# Reshaping a nanobody against ENPP4

Our starting design was a 127-residue nanobody with no reliably predicted position on its target, human ENPP4 (UniProt Q9Y6X5). Every structure and outcome here was computed, not measured.

Target: LPPKLLLVSFDGFRADYLKNYEFPHLQNFIKEGVLVEHVKNVFITKTFPNHYSIVTGLYEESHGIVANSMYDAVTKKHFSDSNDKDPFWWNEAVPIWVTNQLQENRSSAAAMWPGTDVPIHDTISSYFMNYNSSVSFEERLNNITMWLNNSNPPVTFATLYWEEPDASGHKYGPEDKENMSRVLKKIDDLIGDLVQRLKMLGLWENLNVIITSDHGMTQCSQDRLINLDSCIDHSYYTLIDLSPVAAILPKINRTEVYNKLKNCSPHMNVYLKEDIPNRFYYQHNDRIQPIILVADEGWTIVLNESSQKLGDHGYDNSLPSMHPFLAAHGPAFHKGYKHSTINIVDIYPMMCHILGLKPHPNNGTFGHTKCLLVDQWCI

Starting binder: QVQLVESGGGLVQPGGSLRLSCVASGFTFSGSDYYAIGWFRQAPGKEREGLSSISGSSEGYTSYSDSVKGRFTISRDNAKNTVYLQMNSLKPEDTAVYYCAASEYIRGSDYWTYDYWGQGTQVTVSS

Backbone model:
Amino acid sequence: LPPKLLLVSFDGFRADYLKNYEFPHLQNFIKEGVLVEHVKNVFITKTFPNHYSIVTGLYEESHGIVANSMYDAVTKKHFSDSNDKDPFWWNEAVPIWVTNQLQENRSSAAAMWPGTDVPIHDTISSYFMNYNSSVSFEERLNNITMWLNNSNPPVTFATLYWEEPDASGHKYGPEDKENMSRVLKKIDDLIGDLVQRLKMLGLWENLNVIITSDHGMTQCSQDRLINLDSCIDHSYYTLIDLSPVAAILPKINRTEVYNKLKNCSPHMNVYLKEDIPNRFYYQHNDRIQPIILVADEGWTIVLNESSQKLGDHGYDNSLPSMHPFLAAHGPAFHKGYKHSTINIVDIYPMMCHILGLKPHPNNGTFGHTKCLLVDQWCI
Amino acid sequence: QVQLVESGGGLVQPGGSLRLSCVASGFTFSGSDYYAIGWFRQAPGKEREGLSSISGSSEGYTSYSDSVKGRFTISRDNAKNTVYLQMNSLKPEDTAVYYCAASEYIRGSDYWTYDYWGQGTQVTVSS
Repeated sequence: LPPKLLLVSFDGFRADYLKNYEFPHLQNFIKEGVLVEHVKNVFITKTFPNHYSIVTGLYEESHGIVANSMYDAVTKKHFSDSNDKDPFWWNEAVPIWVTNQLQENRSSAAAMWPGTDVPIHDTISSYFMNYNSSVSFEERLNNITMWLNNSNPPVTFATLYWEEPDASGHKYGPEDKENMSRVLKKIDDLIGDLVQRLKMLGLWENLNVIITSDHGMTQCSQDRLINLDSCIDHSYYTLIDLSPVAAILPKINRTEVYNKLKNCSPHMNVYLKEDIPNRFYYQHNDRIQPIILVADEGWTIVLNESSQKLGDHGYDNSLPSMHPFLAAHGPAFHKGYKHSTINIVDIYPMMCHILGLKPHPNNGTFGHTKCLLVDQWCI
Repeated sequence: QVQLVESGGGLVQPGGSLRLSCVASGFTFSGSDYYAIGWFRQAPGKEREGLSSISGSSEGYTSYSDSVKGRFTISRDNAKNTVYLQMNSLKPEDTAVYYCAASEYIRGSDYWTYDYWGQGTQVTVSS
């Protein structure tokens, strides 16, 4: 039988939630599988870029989804959380579900993973759901398991996306123990339901399952605001994205805009595009604007004096608060193995190996994940 | 098509009470973790101020600003798709136009902003 893989993301699941809260179902999953305690994600540490990095193995500058809000000056196109369906944005890379379903006798299925309801290189996931946040986890799981069990050609790669704990992390902040404990308990129950459903349908023994996330979450405060309007008149630039990484398209001379911003706050770094630190791998794409502003952890860039955010992400990817985790179980994986750190781009070549796919050129390193796999020599 | 309509404003003496209603249409508020309805006010010459919110979740979690905590109570009637603000111990500084607004979470938005607003209802507290 061809190998099968289910990739699950719980958005905004900070790695240290595993240490600070109780997860009986996830801990049982890990005990019989593998854990990577920290996944170093890509900058900027936002939802759309990091989900696409998982499935392409590429840094954001290489796959072209460089933020949750983007502007292309040549075509005049805008990308946003509610305007994400134009293939133009996604076509700079080939995600794993496209490669998978182009193989003989294989198909792919998707429940809400970013990009799976978009035709990419004229190819859309064989089975998919149009994004709708109101669709329950149970319904998403019902569709995925139905497709895994009943499709011809068989579904060999499936994705499942869930909005929590990101939504609650933004609303309450990660330091709100009472609300976050309740939210994380619900997520653990959903993981228990997932495992039980796979067992009941006879899928569990022969399905590889990865549970991961795109980024973490940090605490914000009304005491940590950077008021951009106090530093520069908004008429001098077009704002493409605001916080915690602002994307600035100058309307006047770029150097003049830079000079107005550079001393705006000690809690914000201001970069000309060519001066963005090399360690971010965030420079070589036309969708990256000429000036970016990067707030310090826990600081919020605002246009007025208030913000409703209590938690946020998008900060420097060296920050542990921005890192998710990865857990996996199935015939390809060791049992009871823990690993400290991988890069999020390493997940793609590992998944390609599990599925027997030839990876496209990418930024991942297979050697970083081979100790998770039973068929690899780990020395 | 999402609409919010406020009612229940008016003139009241200091120390009095009013109950504001916000009727939502074009969506079902209850049973969704990804909706919230909040009450706001704006006095002449001042910034709009958030007062209270209630979630669409089955638990119906509430929050209050310090300026109204203990005096105002937010509640909902799911059968009527309606949210209420009970305002007690009213003071002259509570005089403002009161708005209800709805917020929706969408993946990748990274914010809970109130995207849908009512037209407002005037509350005047004066002797």

Numbering is sequential along each chain, without an antibody scheme. Replacements always concern the binder, and each candidate was built on and compared with the best design so far, the reference.

## Tyr34 to Met, Tyr61 to Gln, Gly108 to Asn, Asp110 to Ile

Following these replacements across all three binding loops (CDRs), predicted binding was as poor as before. With no settled placement, there were no contacts to interpret.

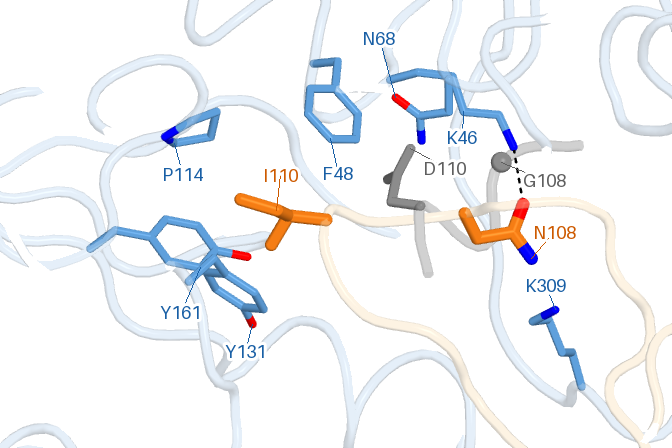
Asp110 to Ile and Gly108 to Asn near target Lys46 and Asn68, with the old binder overlaid on the new pose (old side chains gray, new orange, target blue). Dashes in these pictures mark polar contacts in a single prediction; the text counts only contacts that most of the models share.

## Thr62 to Glu, Ser103 to Gly

Carrying these CDR2 and CDR3 replacements, the binder was modelled to bind as poorly as the reference, and its position remained uncertain.

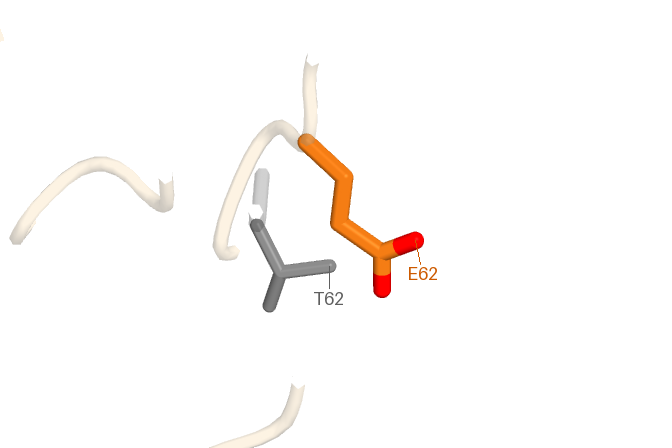
Thr62 to Glu, with no target residue near enough to draw.

## Ser57 to Lys, Ser103 to Gly

As for this pair, also in CDR2 and CDR3, predicted binding stayed put. No dependable interface emerged, so the start remained our reference.

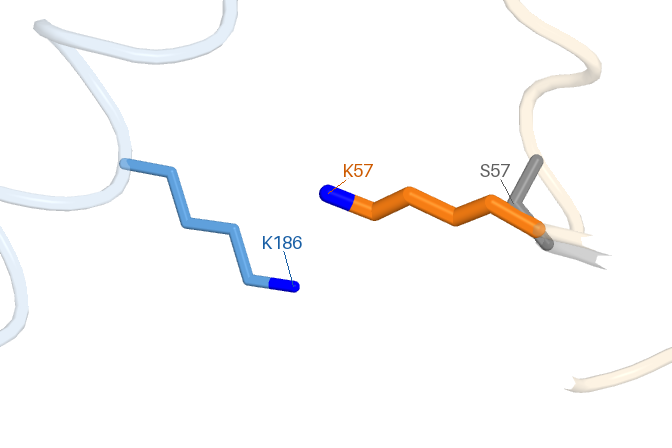
Ser57 to Lys near target Lys186.

## Tyr35 to Ser, Ser53 to Asp, Tyr61 to Phe, Ser103 to Gly, Tyr111 to His

Following these replacements, the candidate was predicted to bind far more strongly and became the reference. Now we had an interface to inspect. In CDR2, negatively charged Asp53 formed a salt bridge with target Lys171, while nonpolar Phe61 rested against target Arg182 and Val183. Ser35 in CDR1 grazed target Ser134, and the binder's Gly103 and His111 had no consistent partners. The CDR2 pair looked influential, but neither was tested alone.

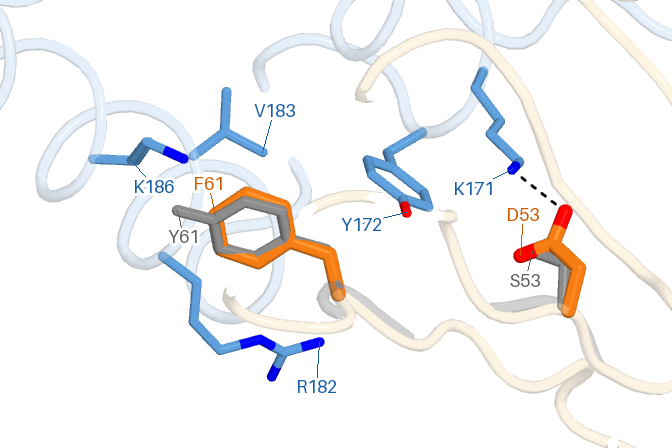
Tyr61 to Phe and Ser53 to Asp near target Lys171, Arg182 and Val183, with the old binder overlaid on the new pose.

## Gly103 to Asp

Carrying Asp103, the binder was predicted to bind far worse than the reference and lost its defined placement. Gly103 had made no lasting target contact, so the cause may have been indirect, perhaps a change in CDR3's shape.

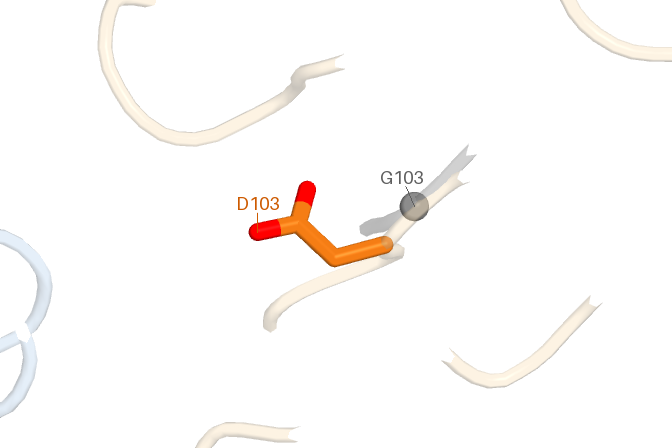
Gly103 to Asp, with no target residue within drawing range.

## Tyr34 to Phe, Gly103 to Asp

For this pair, computed binding stayed about level, and the reference stood. Phe34 in CDR1 kept tyrosine's packing against target Ser133, Trp162, Glu163, Glu164 and Ala167, but lost its hydrogen bonds to Trp162 and the neighbouring backbone. The binder shifted: its Asp103 formed a salt bridge with target Lys171, and its Asp110 switched from target Lys46 to Lys309. Since only Phe34 distinguished this candidate from the previous one, it evidently offset the cost of Asp103.

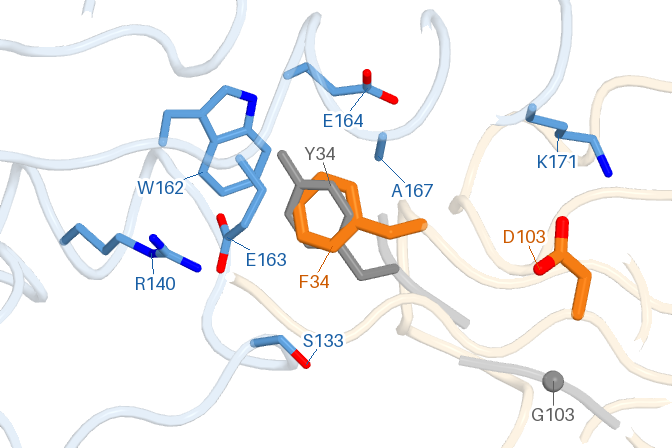
Tyr34 to Phe and Gly103 to Asp near target Trp162, Glu163 and Lys171.

## His111 to Leu

Following this CDR3 replacement, the binder was expected to bind about as strongly as before, and the reference held. Unlike histidine, leucine leaned on target Lys309, but the binder's Asp110 lost hydrogen bonds to target His170 and His313. Gains and losses may have cancelled.

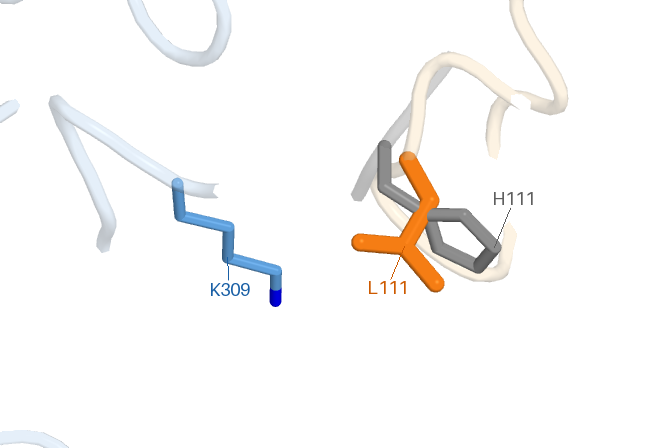
His111 to Leu beside target Lys309.

## Tyr34 to Phe, Thr62 to Ile

Carrying both, the binder was predicted to bind far better and became the reference. Phe34 again preserved the ring's packing without the hydrogen bonds, suggesting that burying tyrosine's hydroxyl cost more than those bonds repaid. Thr62 had only brushed target Tyr172 and Asn179, whereas Ile62 made a backbone hydrogen bond to Tyr172. Either replacement could have contributed.

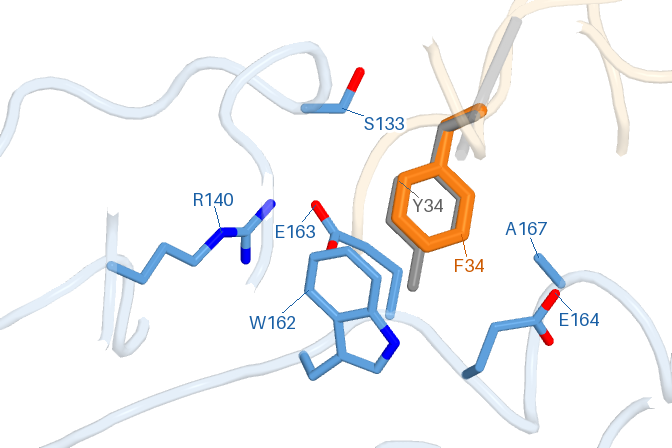
Tyr34 to Phe among target Ser133, Trp162, Glu163, Glu164 and Ala167.

## Ile62 to Thr, Ile106 to Val

With this pair, predicted binding went down, and neither was kept. Residue 62's backbone hydrogen bond moved from target Tyr172 to Arg182. In CDR3, the shorter Val106 still reached target Asp81 but lost Ser82 and Tyr131, while the binder's Arg107 lost its salt bridge to target Asp84. Together, those changes may explain the decline.

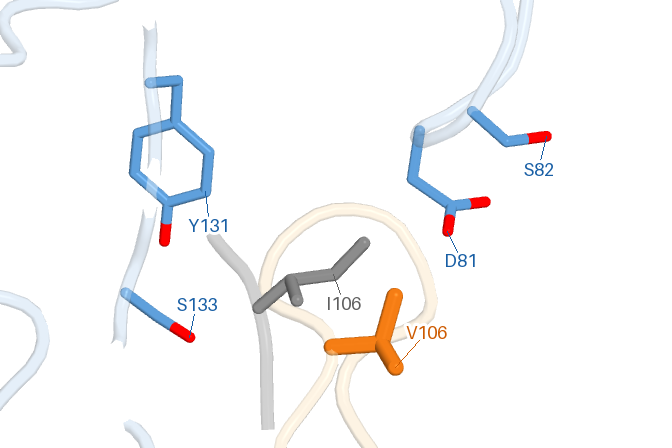
Ile106 to Val near target Asp81, Ser82 and Tyr131.

## Glu59 to Gln, Arg107 to Ile

Following these replacements, the candidate was modelled to bind more weakly and was dropped. In CDR2, Gln59 lost glutamate's salt bridge to target Lys186 and backbone hydrogen bond to Arg182. In CDR3, Ile107 still nestled among target Phe48, Pro114, Tyr131 and Tyr161, but lacked arginine's salt bridge to Asp84 and hydrogen bond to the Met112 backbone. Packing apparently could not make up for the lost polar interactions.

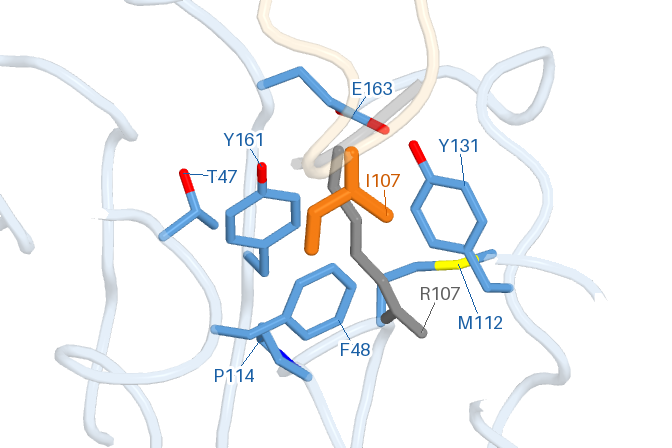
Arg107 to Ile among target Phe48, Pro114, Tyr131 and Tyr161.

## Ser55 to Tyr, Gly60 to Ser, His111 to Leu

Carrying this trio, the binder was predicted to bind better and became the reference. None of the outgoing residues had touched the target consistently. In CDR2, the larger Tyr55 lay against target Lys171 and Tyr172 and hydrogen-bonded to Ser168, while Ser60 made a backbone hydrogen bond to target Arg182. The binder's Glu59 moved its salt bridge from target Lys186 to Arg182. Leu111 met target Lys309 again; its earlier neutral result suggested that the CDR2 pair mattered more.

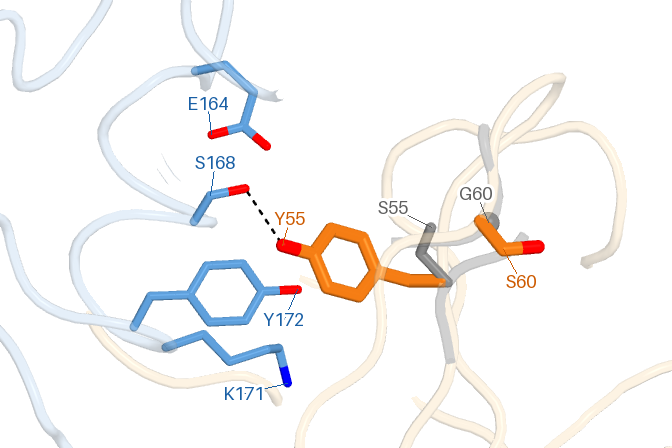
Ser55 to Tyr and Gly60 to Ser near target Ser168, Lys171 and Tyr172.

## Ile62 to Thr, Gly103 to Asp, Leu111 to His

Here, computed binding went down slightly, leaving the reference in place. Thr62 retained the backbone hydrogen bond to target Tyr172, His111 the contact with target Lys309, and Asp103, like glycine, had no regular partner. The contacts did not explain the dip.

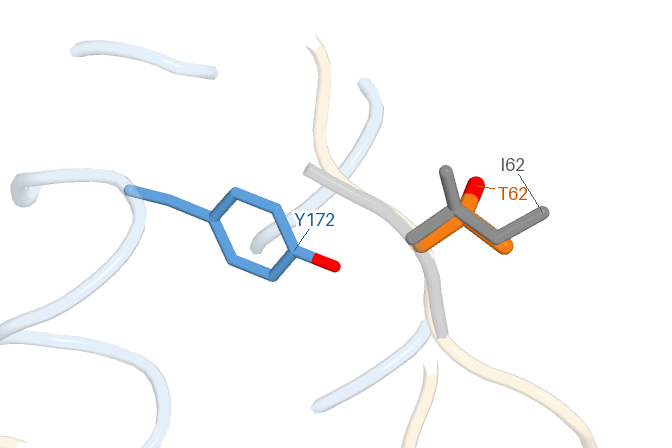
Ile62 to Thr beside target Tyr172.

## Asp33 to Ile, Tyr105 to Ile, Trp112 to Met

Following these replacements, the candidate was predicted to bind far more weakly, could no longer be placed reliably, and was discarded. Asp33 in CDR1 had formed a salt bridge with target Lys186. In CDR3, Tyr105 and Trp112 had hydrogen-bonded to target Asp166 and the Ala167 backbone, respectively, together covering Ala167, His170 and Lys171. Nonpolar substitutes presumably could not preserve that network, though individual costs remained unknown.

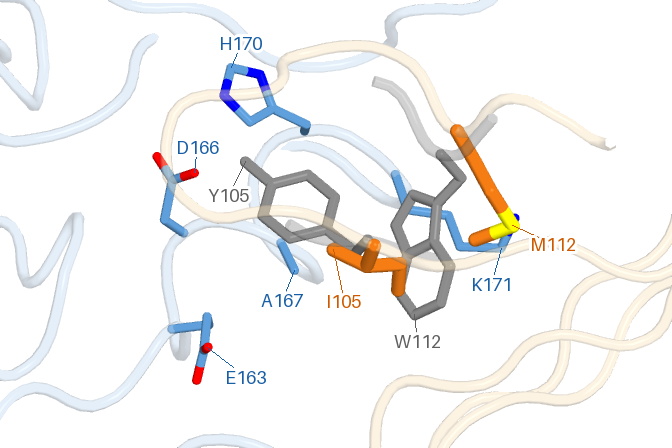
Tyr105 to Ile and Trp112 to Met near target Asp166, Ala167, His170 and Lys171.

## Ser57 to Arg, Ile62 to Thr, Ile106 to Val

Carrying these replacements, the binder was expected to bind much like the reference, which was retained. Ser57 had skimmed target Lys186; the longer Arg57 reached target Ser136 and hydrogen-bonded to the Ser134 backbone. Thr62 kept the backbone bond to target Tyr172, while Val106 loosened contact with target Asp81 and Tyr131. Arginine's gains perhaps balanced valine's losses.

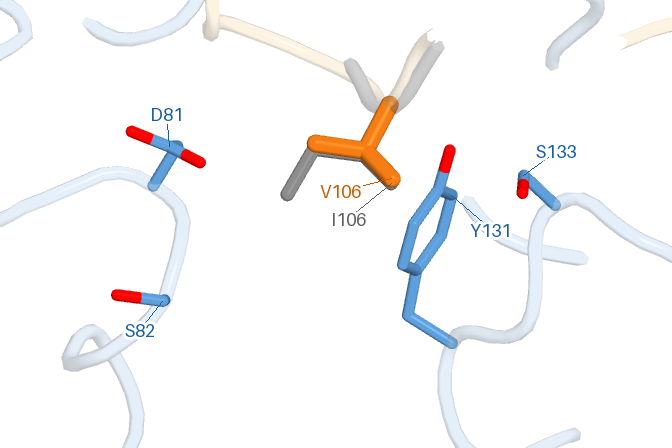
Ile106 to Val near target Asp81, Tyr131 and Ser133.

## The resulting design and what ENPP4 wanted

The best design, predicted to bind far better than the start through a confidently modelled interface, combined Tyr34 to Phe, Tyr35 to Ser, Ser53 to Asp, Ser55 to Tyr, Gly60 to Ser, Tyr61 to Phe, Thr62 to Ile, Ser103 to Gly and Tyr111 to Leu.

Final binder: QVQLVESGGGLVQPGGSLRLSCVASGFTFSGSDFSAIGWFRQAPGKEREGLSDIYGSSESFISYSDSVKGRFTISRDNAKNTVYLQMNSLKPEDTAVYYCAAGEYIRGSDLWTYDYWGQGTQVTVSS

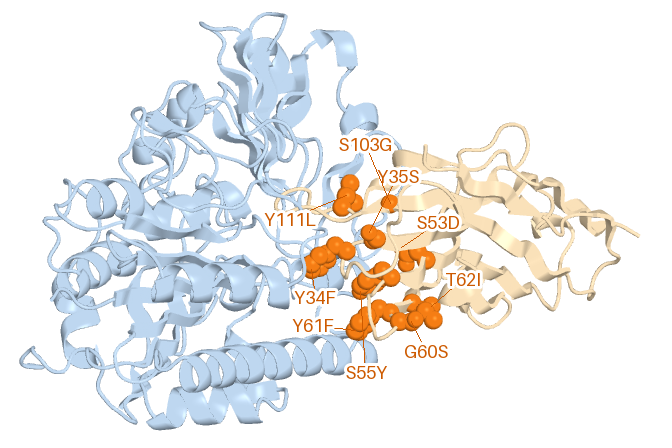
The final complex, with the target pale blue, the binder pale orange and side chains differing from the start as orange spheres.

The predictions favored acidic binder residues at 33, 53 and 59, facing target Lys186, Lys171 and Arg182. They also favored aromatic packing: Phe34 against target Trp162, Tyr55 against target Tyr172, and Phe61 against target Val183. In CDR3, the preferred design kept hydrogen-bonding aromatics at 105 and 112, Arg107 paired with target Asp84, and Asp110 with target Lys46.

Isoleucine at binder positions 62 and 106 and glycine at 103 looked safest, although their effects depended on accompanying replacements, while 111 accepted histidine or leucine. Mostly on evidence from grouped replacements, the predictions argued against removing paired charges or trading hydrogen-bonding rings for purely nonpolar side chains.